# Substitutions in a nanobody designed against a tetratricopeptide repeat protein

The target was a tetratricopeptide repeat protein from sulfur-oxidizing symbionts, possibly a single domain of it.

Target sequence: MLKKMTLDELKAELNAINSSDNHTRKIEICTQILELIPEEAKDDKFKAFNDRGSTYANLGEYQKAINDYYQSIQ

Starting nanobody, numbered sequentially along the chain: QVQLQESGGGLVQPGGSLRLSCAASGRTSSNDGMSWFRQAPGKEREFVAVAFRLRGASFYADSVQGRFTVSRDDAKNTVYLQMNSLKPEDTAVYYCAILRFRPSDENEIYWGQGTQVTVSS

Structure prediction before any mutation:
Amino acid sequence: MLKKMTLDELKAELNAINSSDNHTRKIEICTQILELIPEEAKDDKFKAFNDRGSTYANLGEYQKAINDYYQSIQ
Amino acid sequence: QVQLQESGGGLVQPGGSLRLSCAASGRTSSNDGMSWFRQAPGKEREFVAVAFRLRGASFYADSVQGRFTVSRDDAKNTVYLQMNSLKPEDTAVYYCAILRFRPSDENEIYWGQGTQVTVSS
Repeated sequence: MLKKMTLDELKAELNAINSSDNHTRKIEICTQILELIPEEAKDDKFKAFNDRGSTYANLGEYQKAINDYYQSIQ
Repeated sequence: QVQLQESGGGLVQPGGSLRLSCAASGRTSSNDGMSWFRQAPGKEREFVAVAFRLRGASFYADSVQGRFTVSRDDAKNTVYLQMNSLKPEDTAVYYCAILRFRPSDENEIYWGQGTQVTVSS
């Protein structure tokens, strides 16, 4: 049985690895944050989409990066 | 077709400041993201900052948050990057990029040719 991480735990891990090259884990964390945050939490939504988009851009995945950036500002 | 002209790079001591500019011409759109990326020697290109017209939204890489400010002058189709408190790890070629969202097609990115920023004692 896999333990689900809380939103606070996910944000803490993201901060701990933000200076690392662990792009796969960054994408996983941002995706899970986006699944957990309520629709009205626009600041968290903007940050998570932008962080995931920036990680995709660093991987050269520009189609995905641009999609995430635009979702961050909707 | 979008053409990008970067300027403002140079050599600066740690703790110093530089302001980069990038003028866009050709087929531009007010909905484009206007952004900066950088590539240090031996590293992959990485995101630095992006400015959108919508909501006046700006986003930054964690490594530059609080030190760099991105802004845009839409009348001039120009994006700026004010870089303060520069560190040696900021040394890179800085690229301007236009991010065009195309919901029914593949999105587009247009790259500038880059301007060198060197932060060294």

All structures and binding outcomes described here came from computation, not experiment.

## Round 1: Phe59→Tyr/Phe101→Asp

Phe59→Tyr/Phe101→Asp, in CDR2 and CDR3, scored far below the starting nanobody, which remained the baseline (the best design so far). Phe59 had packed against target Phe46, Asn50 and Ile73, and Phe101 against target Ile66, Asn67 and Tyr70. The variant could not be placed reliably. Burying a hydroxyl or, especially, a carboxylate on these largely nonpolar patches may have been costly.

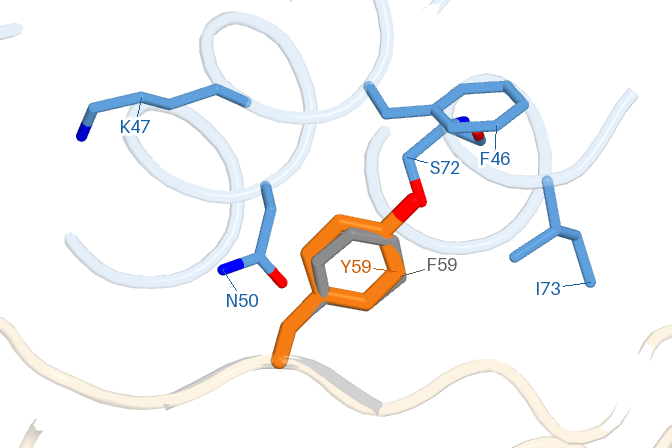
Phe59→Tyr on the baseline pose near target Phe46, Asn50 and Ile73, with the old side chain gray, the new one orange and target residues blue. The close-ups each come from a single predicted structure, whose polar contacts are dashed; the text goes by what most predictions agree on, which may be fewer bonds.

## Round 2: Asn31→Leu/Leu54→Val

Asn31→Leu/Leu54→Val left the modelled interaction essentially unchanged and was not kept. In CDR1, position 31 lost its backbone hydrogen bond to target Tyr70. In CDR2, Val54 packed on Tyr70, whereas leucine had rested on target Ile73. Binder Phe101 also lost touch with target Asn67. One hydrophobic contact had apparently been traded for another.

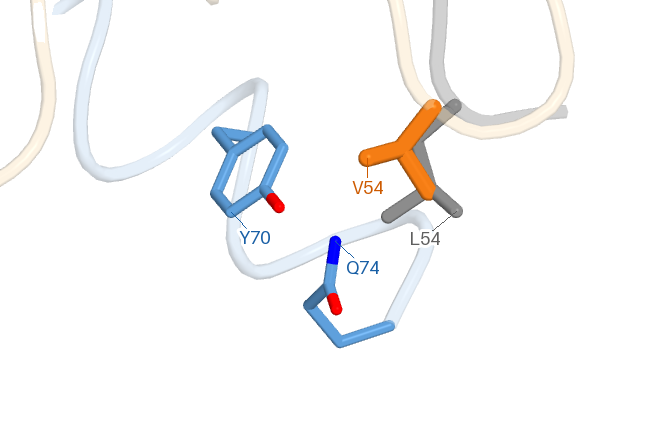
Leu54→Val near target Tyr70 and Gln74.

## Round 3: Leu54→Pro/Glu106→Pro/Ile109→Leu

Leu54→Pro/Glu106→Pro/Ile109→Leu was predicted to impair binding and was dropped. Neither proline held a steady contact, so position 54 lost target Ile73. In CDR3, Ile109 had packed on target Tyr62, but leucine only grazed Gln63 and Ile66. Binder Phe101 also left Ile66. Reduced hydrophobic packing across both loops was a plausible cause.

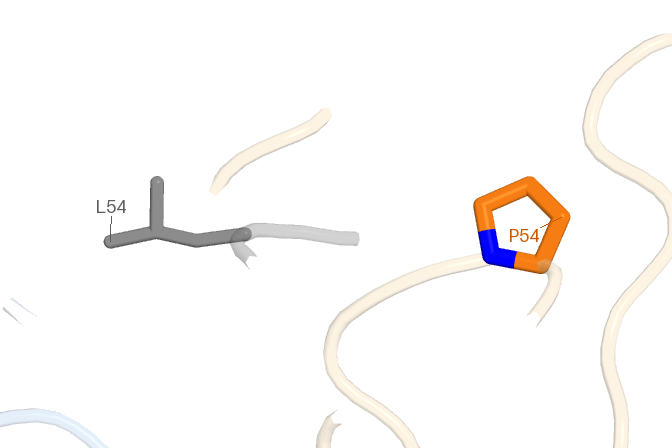
Leu54→Pro, with no target residue near enough to be drawn.

## Round 4: Asp32→Gln/Phe52→Met/Phe59→Asn

With Asp32→Gln/Phe52→Met/Phe59→Asn, the modelled interaction became weaker, and the baseline stood. Asp32 in CDR1 had only brushed target Tyr70, but Phe52 in CDR2 had packed on Tyr69, Tyr70 and Ile73. No dependable pose emerged. Replacing both rings, at 52 and 59, with a flexible chain and a small amide probably removed much of the nonpolar surface around Ile73.

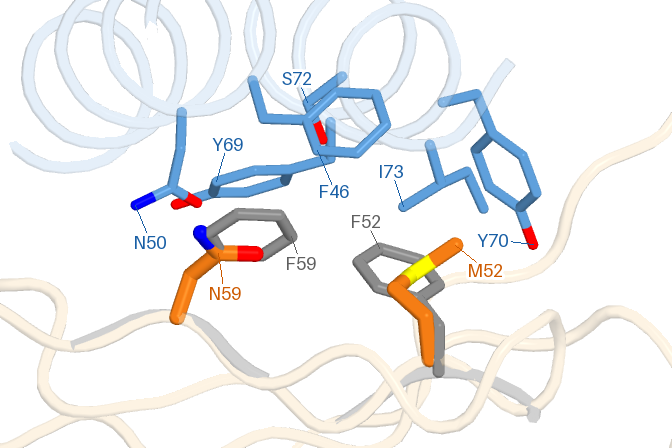
Phe59→Asn and Phe52→Met on the baseline pose, near target Phe46, Asn50, Tyr69, Tyr70 and Ile73.

## Round 5: Asp32→Leu/Ala57→Leu/Phe59→His

Asp32→Leu/Ala57→Leu/Phe59→His was computed to be strongly unfavorable and was discarded. Its pose was uncertain, leaving only the old contacts as a guide. Ala57 in CDR2 had lain against target Ile73, where leucine might have been too bulky, while histidine offered target Phe46 a more polar ring than Phe59 had. Asp32 had little contact to lose.

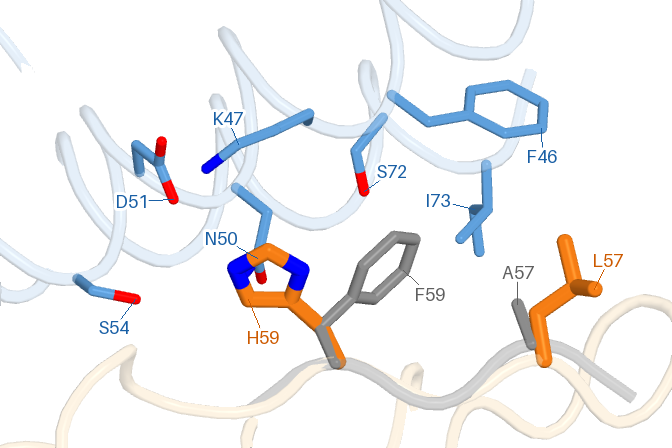
Phe59→His and Ala57→Leu on the baseline pose, near target Phe46, Asn50 and Ile73.

## Round 6: Glu106→Pro

Glu106→Pro alone scored level with the baseline and was not adopted. The glutamate had made only glancing contact with target Gln63, and proline made no lasting contact, although framework Phe47 gained packing on target Ile66. This tolerance suggested that the predicted loss in round 3 arose mainly from the other substitutions.

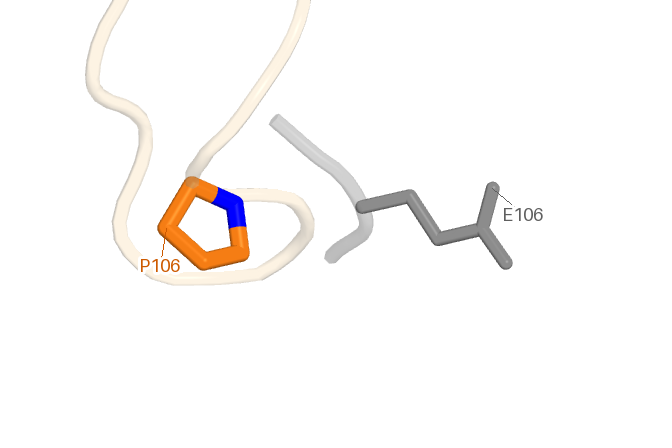
Glu106→Pro, with no target residue within drawing range.

## Round 7: Val50→Tyr/Arg55→Asn/Asn107→Ser

Val50→Tyr/Arg55→Asn/Asn107→Ser was predicted to destabilize the complex and was set aside. In CDR2, Val50 had made no steady contact, whereas Arg55 had packed on target Ile73 and hydrogen-bonded to the backbone of Ile73 and Gln74. Asn107 in CDR3 had hydrogen-bonded to target Gln63 and Asn67 and packed on Ile66. The shorter replacements might not have reached these partners, but no reliable pose was available to show this.

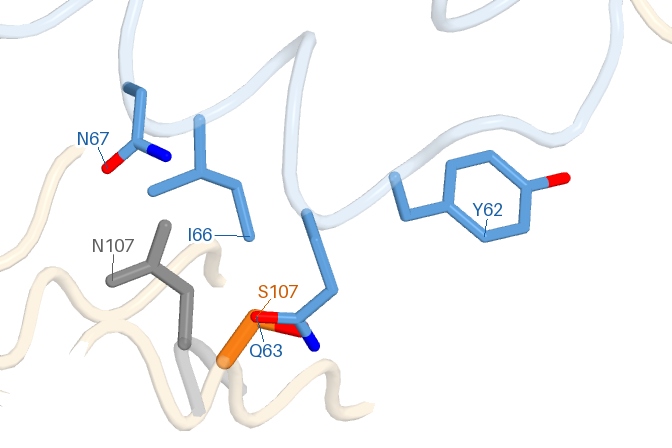
Asn107→Ser on the baseline pose, near target Gln63, Ile66 and Asn67.

## Round 8: Phe101→Gln/Asn107→Ile

Phe101→Gln/Asn107→Ile was computed to be roughly neutral, so the baseline was retained. Gln101 kept only the packing on target Tyr70. Ile107 lost the side-chain hydrogen bonds but preserved its backbone bond to target Gln63 and packed on Ile66 and Asn67, perhaps covering for the missing ring. Framework Phe47 also gained target Ile66, and framework Asp62 hydrogen-bonded to target Asn58.

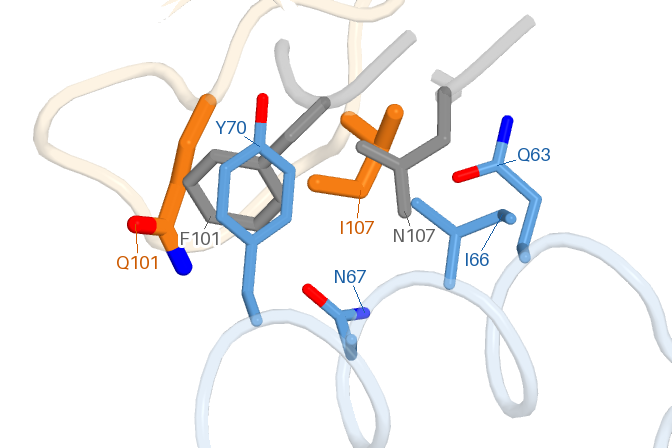
Asn107→Ile and Phe101→Gln near target Gln63, Ile66, Asn67 and Tyr70.

## Round 9: Arg55→Phe

Arg55→Phe weakened the modelled interaction and was not carried forward. The pose became uncertain, even though the substitution removed a positive charge close to target Lys42. A phenyl ring cannot donate hydrogen bonds, so arginine's bonds to the target's C-terminal backbone may have outweighed that repulsion.

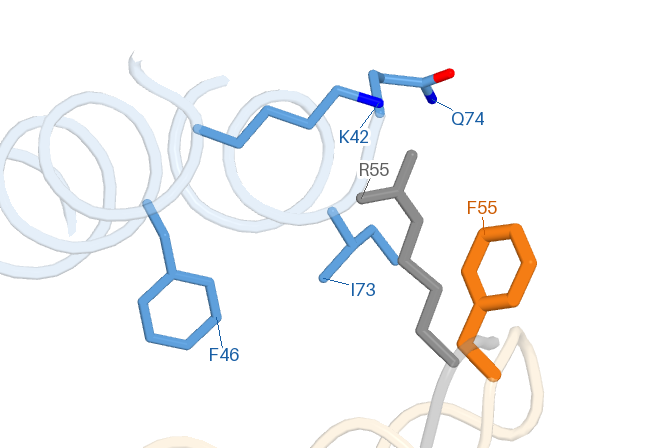
Arg55→Phe near target Lys42, Phe46, Ile73 and Gln74.

## Round 10: Asn31→Lys/Asp32→Asn/Arg55→Ser

Asn31→Lys/Asp32→Asn/Arg55→Ser scored below the baseline, gave no trustworthy pose and was dropped. The CDR1 substitutions made the loop more positive beside target Tyr70, with unknown effect. Serine was probably too short to reproduce the packing and hydrogen bonds of Arg55 at target Ile73 and Gln74.

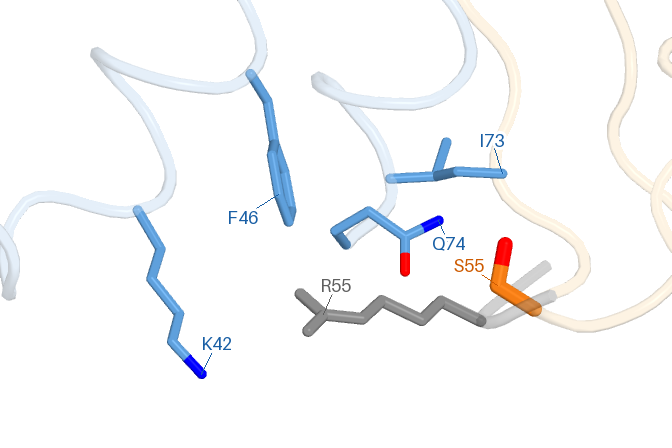
Arg55→Ser on the baseline pose, near target Lys42, Ile73 and Gln74.

## Round 11: Arg55→Asp/Phe101→Ile

Arg55→Asp/Phe101→Ile was computed to be unfavorable, and the starting design remained the baseline. Aspartate could in principle attract target Lys42, but it lacked arginine's reach and hydrogen-bond donors. Isoleucine offered less flat surface than Phe101 to target Ile66, Asn67 and Tyr70. With the pose unresolved, either explanation remained tentative.

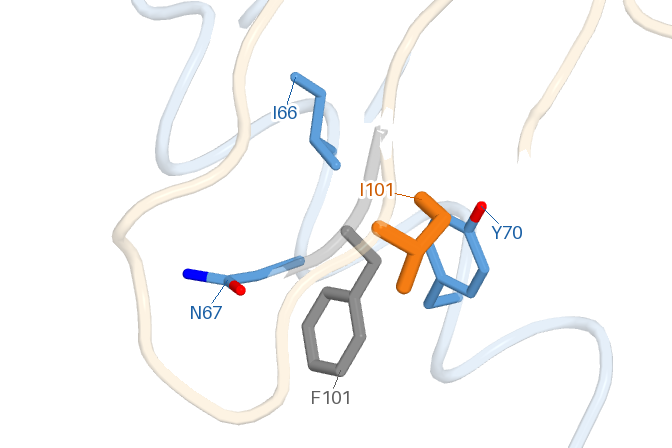
Phe101→Ile on the baseline pose, near target Ile66, Asn67 and Tyr70.

## Round 12: Leu99→Phe

Leu99→Phe in CDR3 was predicted to improve binding greatly and became the new baseline. Leucine had packed only on target Ile66, whereas phenylalanine reached Gln63 as well, and framework Phe47 also gained Ile66. The larger ring probably filled space against this helix more completely. As the sole substitution, it could be credited with the gain.

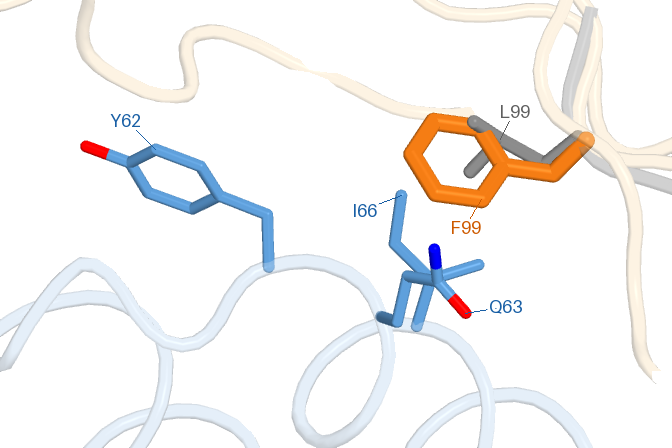
Leu99→Phe near target Tyr62, Gln63 and Ile66.

## Round 13: Phe52→Tyr/Phe99→Leu/Asn107→Phe

Phe52→Tyr/Phe99→Leu/Asn107→Phe scored about the same as the new baseline and was not kept. Tyr52 retained target Tyr70 and Ile73 but lost Ile66 and Tyr69, and the restored Leu99 gave up Gln63. Binder Phe47 and Phe101 lost target Tyr62 and Ile66, respectively. However, Phe107 packed on Ile66, Asn67 and Tyr70, where asparagine had by then only skimmed Gln63 and Asn67. This new ring may have offset the losses.

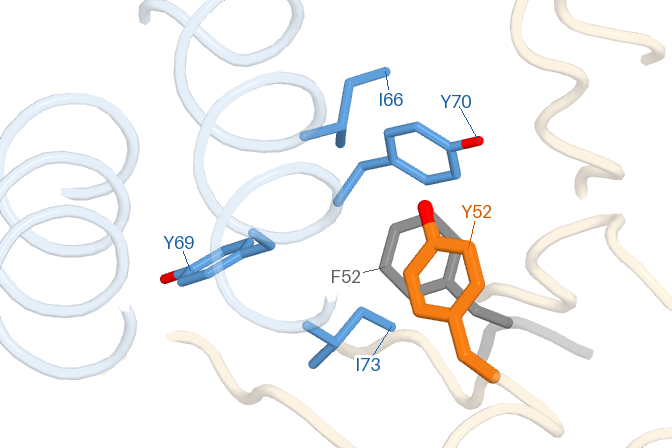
Phe52→Tyr near target Ile66, Tyr69, Tyr70 and Ile73.

## Round 14: Asn31→Ser/Phe52→Tyr/Glu106→Pro

Asn31→Ser/Phe52→Tyr/Glu106→Pro was predicted to stabilize the complex, and all three substitutions joined Phe99 in the baseline. The pose shifted. Position 52 left target Ile66 and Tyr70, kept Tyr69 and Ile73, and gained Phe46 and Asn50, hydrogen-bonding to the latter. Ser31 and Pro106 only brushed target Tyr70 and Gln63, respectively.

Framework Phe37 moved from target Tyr62 to Ala57, while framework Phe47 exchanged Tyr62 and Ile66 for Ser54 and a backbone hydrogen bond to Asn58. The tyrosine hydroxyl may have favored this arrangement, but it was never tested alone and had made no such bond in round 13.

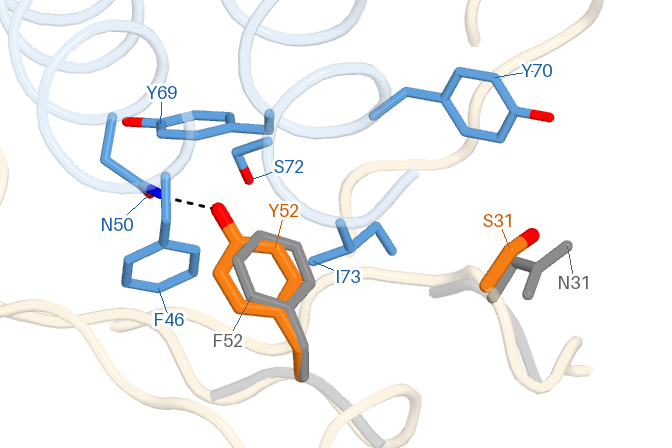
Phe52→Tyr and Asn31→Ser, with target Phe46, Asn50, Tyr69, Tyr70 and Ile73.

## Round 15: Leu54→Lys/Phe101→Ile

Leu54→Lys/Phe101→Ile made the modelled interaction much weaker and was discarded. Lys54 exchanged packing on target Ile73 for a hydrogen bond to Gln74. Ile101 kept target Tyr70 but lost Asn67, and binder Asn107 lost its bond to the backbone of target Gln63. A probably exposed hydrogen bond seemed a poor replacement for the lost packing.

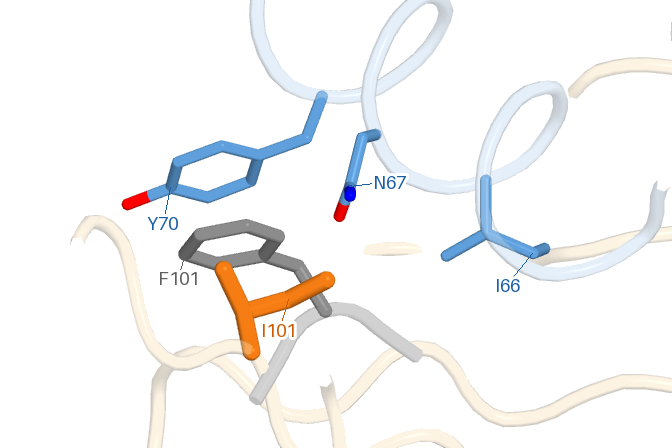
Phe101→Ile near target Ile66, Asn67 and Tyr70.

## Round 16: Leu54→Phe/Arg100→Tyr

Leu54→Phe/Arg100→Tyr scored above the baseline and was adopted. Phe54 preserved the packing on target Ile73 with a broader side chain. In CDR3, Arg100 had grazed target Ile66, and Tyr100 made no persistent contact. Neighboring Phe101 nevertheless gained target Ile66, Tyr69 and Ile73, while Asn107 gave up some packing and hydrogen bonding at Gln63. Better seating of Phe101 may have explained the gain, though neither substitution was isolated.

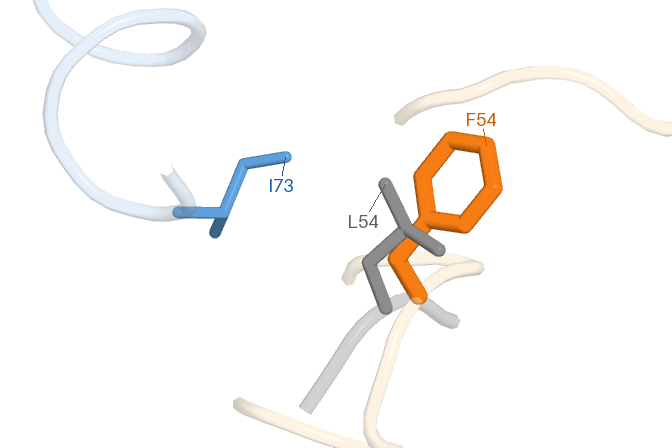
Leu54→Phe beside target Ile73.

## The final design and the target's preferences

The best design carried Asn31→Ser/Phe52→Tyr/Leu54→Phe/Leu99→Phe/Arg100→Tyr/Glu106→Pro. It scored far above the starting nanobody, and its interface was predicted with confidence.

Final sequence: QVQLQESGGGLVQPGGSLRLSCAASGRTSSSDGMSWFRQAPGKEREFVAVAYRFRGASFYADSVQGRFTVSRDDAKNTVYLQMNSLKPEDTAVYYCAIFYFRPSDPNEIYWGQGTQVTVSS

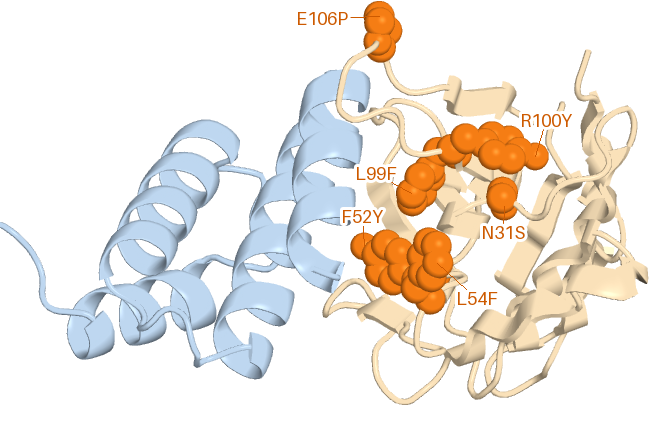
The final complex, with the target pale blue, the binder pale orange and the side chains that differ from the start as orange spheres.

The predictions favored aromatic coverage of the target's helical face. Binder Phe99, the only gain traced to a single substitution, and Phe101 together covered target Ile66, Tyr69, Tyr70 and Ile73. Binder Tyr52, Phe54 and Phe59 covered the adjoining patch of target Phe46, Asn50 and Ile73, with Tyr52 hydrogen-bonding to Asn50. Hydrophobic Ile109 and Trp111 rested on target Tyr62, and framework Phe37 and Phe47 on target Ala57 and Ser54.

Polar contacts bordered this core, with binder Asp62 bonding to target Asn18 and binder Asn107 to target Gln63 and Asn67. Position 107 also accepted isoleucine or phenylalanine in combinations, and positions 31 and 106 appeared tolerant.

The predictions disfavored every variant that replaced Arg55, although it made no steady contact in the final model. They also argued against more polar residues at 59, proline or lysine at 54, and aspartate or isoleucine at 101, all tested only in combinations. Overall, they favored keeping rings on the target's hydrophobic patches and charges away from them.